User: A tryptophan sits on a helix of the target, DNA-directed RNA polymerase subunit Rpo11, near a strand bearing lysines and a tyrosine. The binder is a nanobody, numbered sequentially along its chain.

Target: MRIIENKENRVVFETEETQTLLNLLVDRLWNEKGIKKVAYGSKHPFLEKMQLLVEGKNIKKSIEKACDSIIKDCNELLKKI

Starting binder: QVQLQESGGGLVQAGGSLRLSCAASGSIYSILYTGWYRQAPGKQRELLASITSDGRINYADSVKDRFTISRDNAKNTVYLQINSLKPEDTAVYYCNSRFLLYNGWLEGYWGQGTQVTVSS

Computed backbone of the complex, before any changes:
Amino acid sequence: MRIIENKENRVVFETEETQTLLNLLVDRLWNEKGIKKVAYGSKHPFLEKMQLLVEGKNIKKSIEKACDSIIKDCNELLKKI
Amino acid sequence: QVQLQESGGGLVQAGGSLRLSCAASGSIYSILYTGWYRQAPGKQRELLASITSDGRINYADSVKDRFTISRDNAKNTVYLQINSLKPEDTAVYYCNSRFLLYNGWLEGYWGQGTQVTVSS
């Protein structure tokens, strides 16, 4: 994952991660107070590099919390198998 | 550019009803998901109801007998009918929607909120 824009209230990432992982991350980011917009897509549909856009306040902290939430859910799944 | 606008809030007496609207504008191909939330002062934002593009509807247990979510795809609008209102329903009501745009992007937004105040 590579940062291609990094401003106080707007960060854009370029990534080779799957759409499934991006959907999960975006779903958790929507739960964060201060996040106003989350978007992802591909600039060139056949090149498969995705961009993730996040706008709002406290973006780094919100991404950290979203990632931690995903890791927590993975750990809960591991307990059940 | 996509925008969400909530409307339909206001002051209402206990036992009353309101119909909240979450209207989307912009170059939207499809609305994939809309959820209605509320937040009272000093409380966490709570999910009340949601509807997906395939029509799946979910309600929080606390409201499922009093609230009804519906949508009008022609107007890109999702409604929340809120009945039998109580003073504890006083909050700012928000919608959150996820869109598929014509350029293939997925975008999610929070609306600005609409105040619902229920007097006793």

How do we judge swaps in it?

Model: Each mutant is compared with the baseline, the best design so far. All structures and binding effects come from assessing computer-modelled interfaces, not from measurement.

User: Take L106->P in CDR3. Is that a better, worse or equivalent binder?

Model: A worse one, by prediction. Proline restricts the backbone and removes an amide hydrogen, but neither the start nor the mutant docks convincingly, so no contact explains the result.

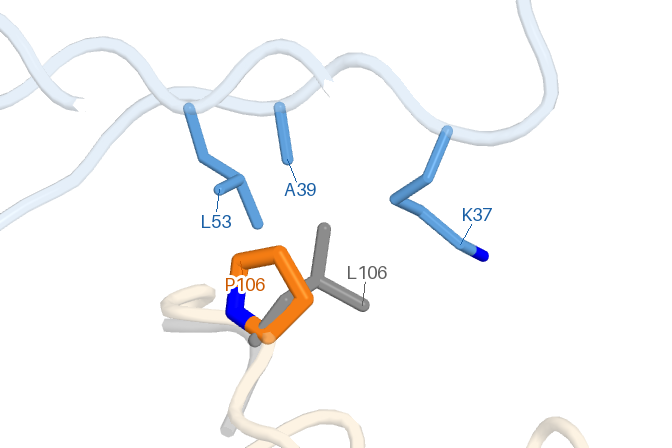
L106->P with target K37, A39 and L53, the old binder overlaid on the new pose; in close-ups, old side chains are gray, new ones orange and target residues blue. In every panel, a dashed line is a polar contact in that particular model; only those that persist from model to model count as bonds in the text.

User: Would R98->Q, also in CDR3, count as affinity maturation?

Model: No, it erodes predicted affinity. It removes a positive charge, but with both placements uncertain, I cannot name a lost partner.

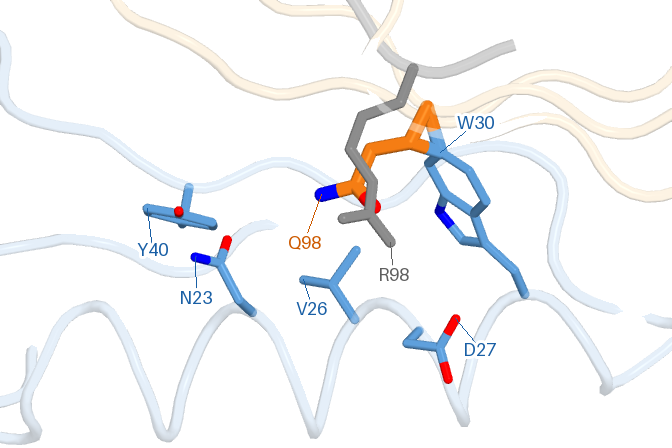
R98->Q with target N23, V26, D27, W30 and Y40.

User: What do R98->Y and G108->K together do to binding?

Model: Predicted binding weakens. CDR3 trades a charge for a ring at one position and gains a charge at another. There is still no reliable pose, and the two effects cannot be separated.

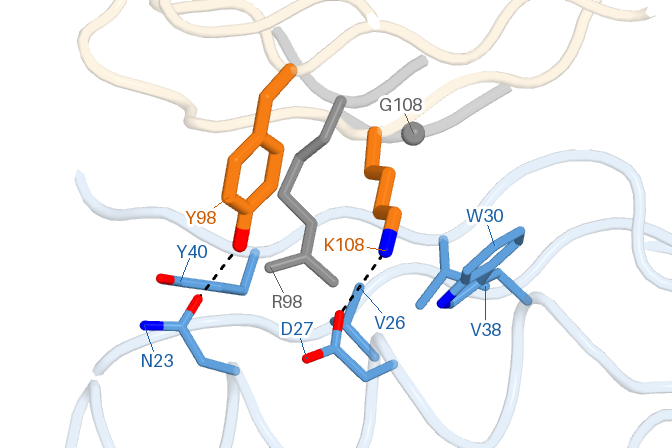
R98->Y and G108->K with target V26, D27, W30, V38 and Y40.

User: With W105->Y in CDR3, is the complex more or less stable?

Model: Less stable, in the model. The ring shrinks, though the docking remains too uncertain to say why that matters. The start is still the baseline.

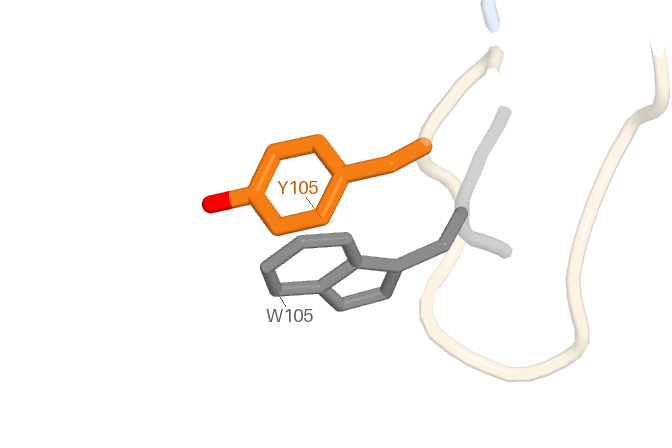
W105->Y, the old binder overlaid on the new pose, with no target residue near enough to draw.

User: How do you rate T52->I in CDR2 combined with Y109->D in CDR3?

Model: As a far better predicted binder, and both swaps enter the baseline. A credible pose now appears, with binder D109 forming a salt bridge to target K37, while binder I52 makes no consistent contact. An acid plausibly suits this lysine-bearing end of the strand, but the swaps arrive together, so neither gets sole credit.

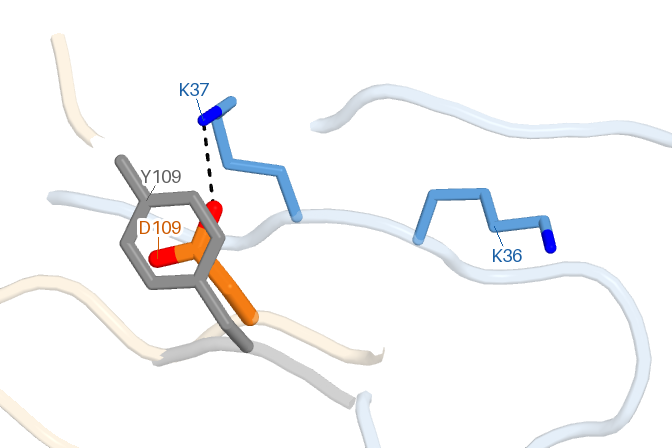
Y109->D with target K36 and K37.

User: Does D109->G mature affinity?

Model: No, computed affinity falls. The salt bridge to target K37 disappears, and glycine only grazes K36 and K37. That suggests a side chain here helps by reaching the lysine.

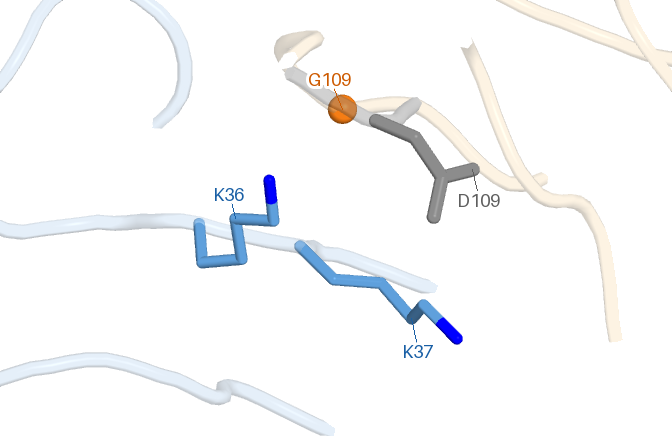
D109->G with target K36 and K37.

User: What consequence does N103->R in CDR3 have?

Model: Binding is predicted to become much weaker. Binder N103 has no lasting contact with the target, yet with arginine the pose becomes unreliable. The contacts do not explain this; the asparagine may help shape the loop.

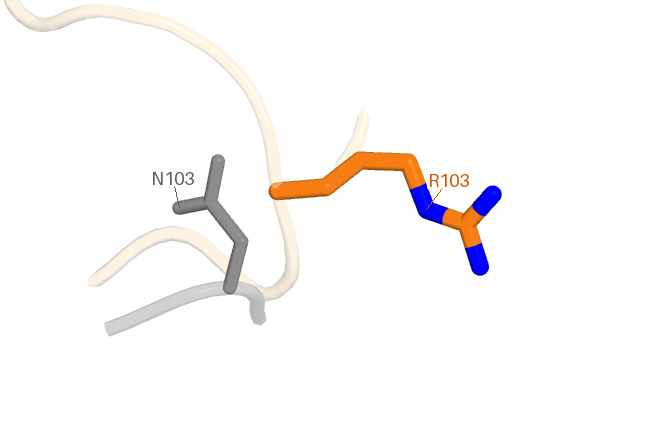
N103->R, the mutant overlaid on the baseline pose, with no target residue near enough to draw.

User: If W105->F goes in, how stable is the complex?

Model: It is expected to be less stable. Binder W105 lies against target A39, Y40, G41 and Q51. Phenylalanine keeps the last three and touches S42, but loses A39. Alanine and glycine leave a shallow surface, which the broader tryptophan ring probably covers better.

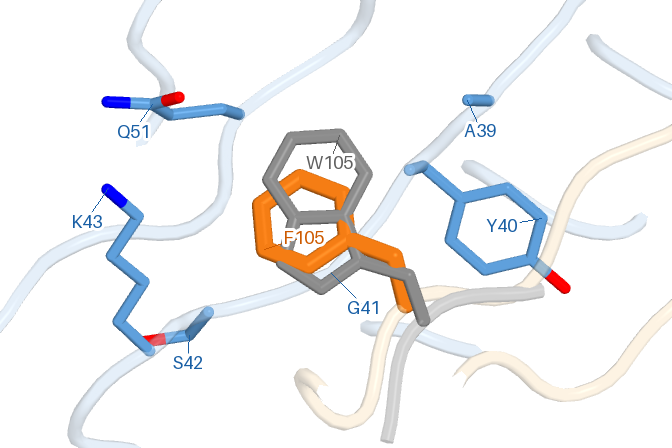
W105->F with target A39, Y40, G41, S42 and Q51.

User: Is D109->Q better, worse or equivalent?

Model: Equivalent, by prediction, so the baseline keeps aspartate. Glutamine rests against target K37 without a salt bridge, and binder V2 loses its backbone hydrogen bond to that lysine. Set beside the glycine result, this suggests that side-chain contact with K37 matters more here than charge.

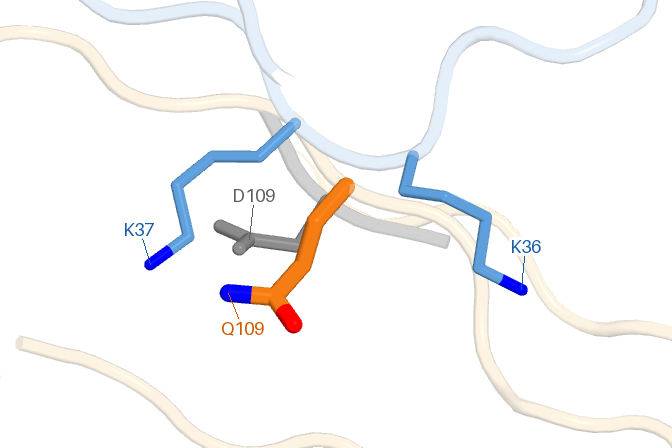
D109->Q with target K36 and K37.

User: Would L106->R be an affinity-maturing swap?

Model: No, predicted affinity stays flat, and leucine remains. Both residues lean on target Y40 and share a backbone-to-backbone hydrogen bond with it. That bond does not use the side chain, and arginine's long hydrocarbon stem can probably stand in for leucine against the ring.

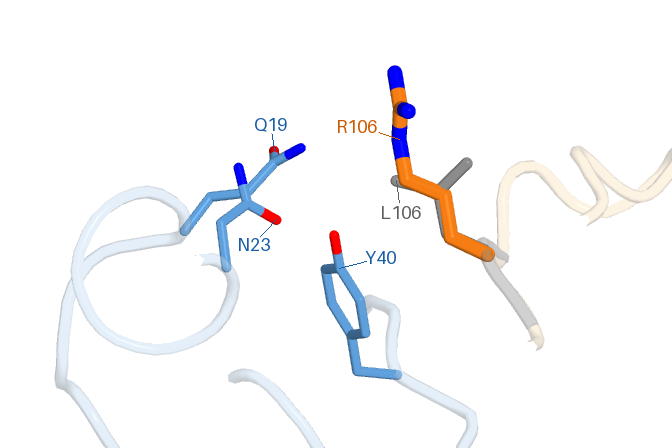
L106->R with target Q19, N23 and Y40.

User: What happens to binding with E107->F plus G108->L in CDR3?

Model: It becomes much weaker in the model. Binder F107 still touches target K37 and A39, but loses the glutamate's salt bridge to K37. Binder L108 keeps the backbone bond to target V38 and adds contact with V26 and W30. Elsewhere, binder N96 meets target W30, while binder D109 gains a salt bridge and W110 a backbone hydrogen bond, both to target K36.

More contacts need not mean a better design. The lost bridge or crowding by leucine could be responsible, but neither swap is tested alone.

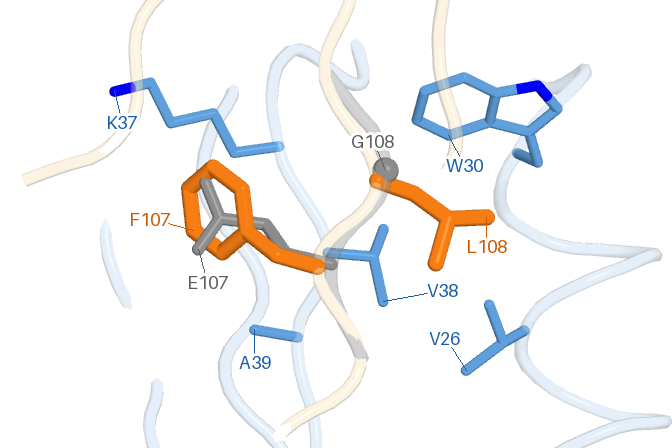
E107->F and G108->L with target V26, W30, K37, V38 and A39.

User: Does L106->Y make the complex more or less stable?

Model: More stable, as computed, and it joins the baseline. Tyrosine preserves the packing and backbone bond with target Y40, then reaches the helix, touching V26 and hydrogen bonding to W30. Binder V2 loses its bond to target K37. The ring seems to help by spanning strand and helix, which neither leucine nor arginine does.

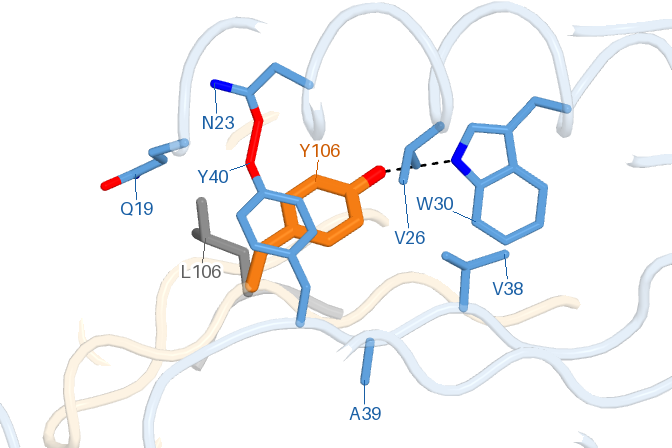
L106->Y with target V26, W30, V38, A39 and Y40.

User: How would you evaluate G108->V?

Model: It gives a better predicted binder and is carried forward. Glycine offers only its backbone bond to target V38. Valine keeps that and nestles against target V26 and W30, probably filling a hydrophobic gap. Its branched shape also suits an extended backbone.

The surroundings shift too. In the binder's framework, Y37 meets target W30, R45 hydrogen bonds to target N31, and V2 regains its bond to target K37. Binder R98 largely withdraws from target W30, and binder Y106 loses its hydrogen bond to it, so that bond appears dispensable.

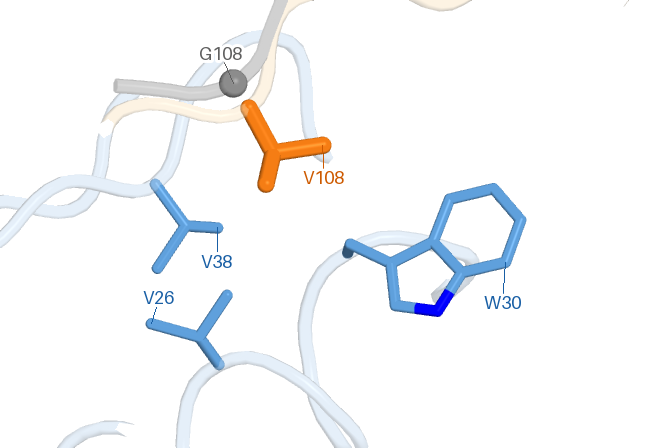
G108->V with target V26, W30 and V38.

User: Does V108->H mature affinity?

Model: No, it lowers modelled affinity. Histidine touches the same target V26 and W30 and keeps the backbone bond to V38, so the contacts alone do not explain the drop. A larger, more polar ring may fit this greasy spot less well.

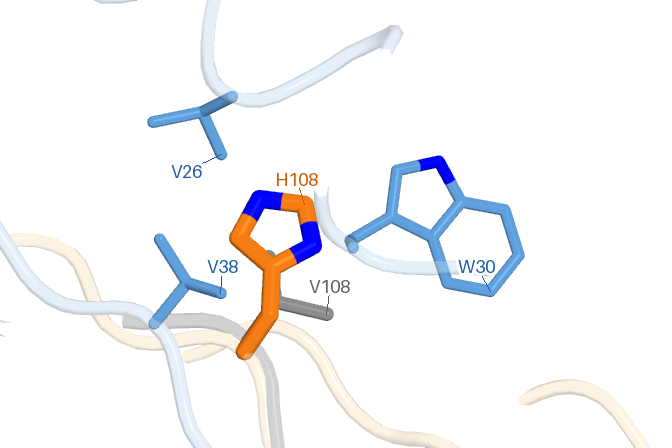
V108->H with target V26, W30 and V38.

User: What effect do W105->M and D109->E have together?

Model: Predicted binding is far weaker, and the mutant no longer settles into a dependable pose. In the baseline, binder W105 covers target A39 through S42 and Q51 and hydrogen bonds to the S42 backbone, while binder D109 pairs with target K37. Methionine lacks both the flat ring and its hydrogen bond donor, whereas glutamate keeps the charge. I suspect the methionine, though this pair cannot prove it.

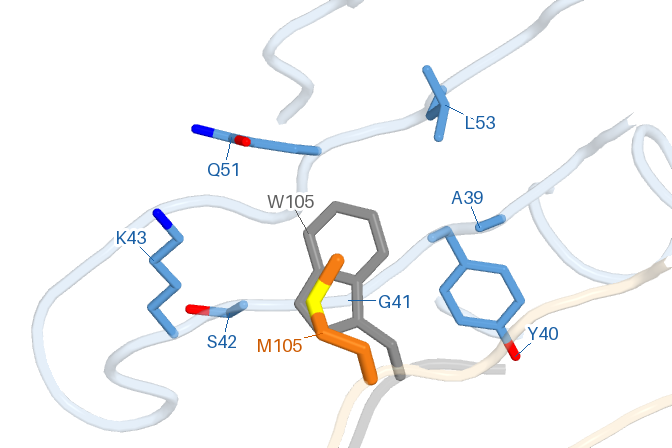
W105->M with target A39, Y40, G41, S42 and Q51.

User: With R98->I and V108->D, is the complex more or less stable?

Model: Much less stable, by prediction, with no trustworthy docking. Binder R98 only brushes target W30 in the baseline, whereas binder V108 sits against target V26 and W30. Putting a charge on that hydrophobic patch is a likely cost, but the swap at 98 may contribute too.

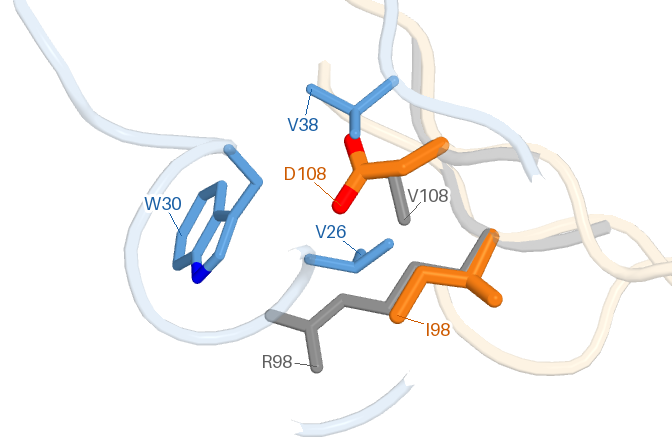
R98->I and V108->D with target V26, W30 and V38, the mutant overlaid on the baseline pose.

User: Which design is best overall?

Model: The one carrying T52->I, Y109->D, L106->Y and G108->V. It is predicted to bind far better than the start, and its interface is modelled with confidence.

Final binder: QVQLQESGGGLVQAGGSLRLSCAASGSIYSILYTGWYRQAPGKQRELLASIISDGRINYADSVKDRFTISRDNAKNTVYLQINSLKPEDTAVYYCNSRFLLYNGWYEVDWGQGTQVTVSS

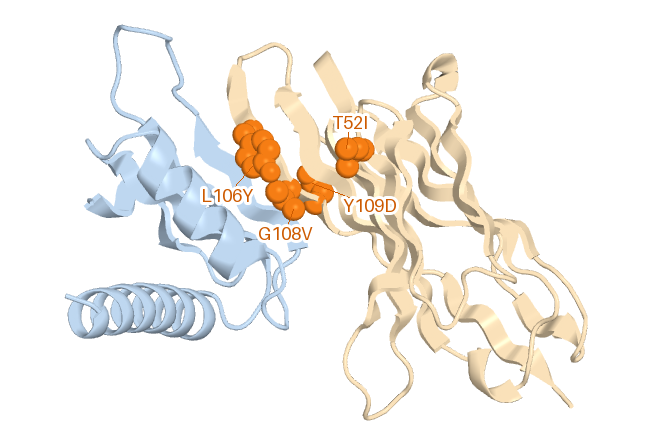
The final complex, with the target pale blue, the binder pale orange and side chains that differ from the start as orange spheres.

User: So what does this target want from a binder?

Model: The predictions favor a CDR3 that runs along the target's strand, with backbone hydrogen bonds from binder 106, 108 and 110 to target Y40, V38 and K36 respectively.

On that frame, they favor tryptophan at binder 105 over the shallow surface around target G41, tyrosine at 106 against target Y40, and a compact hydrophobic valine at 108 against target V26 and W30. Binder E107 and D109 both form salt bridges to target K37, although glutamine serves about as well at 109. Binder Y37, N96 and W110 also gather around target W30, though no swap tests them.

The predictions disfavor smaller side chains at binder 105, histidine at 108, glycine at 109 and arginine at 103. Replacing the acid at 107 or putting one at 108 also looks risky, on the weaker evidence of paired swaps.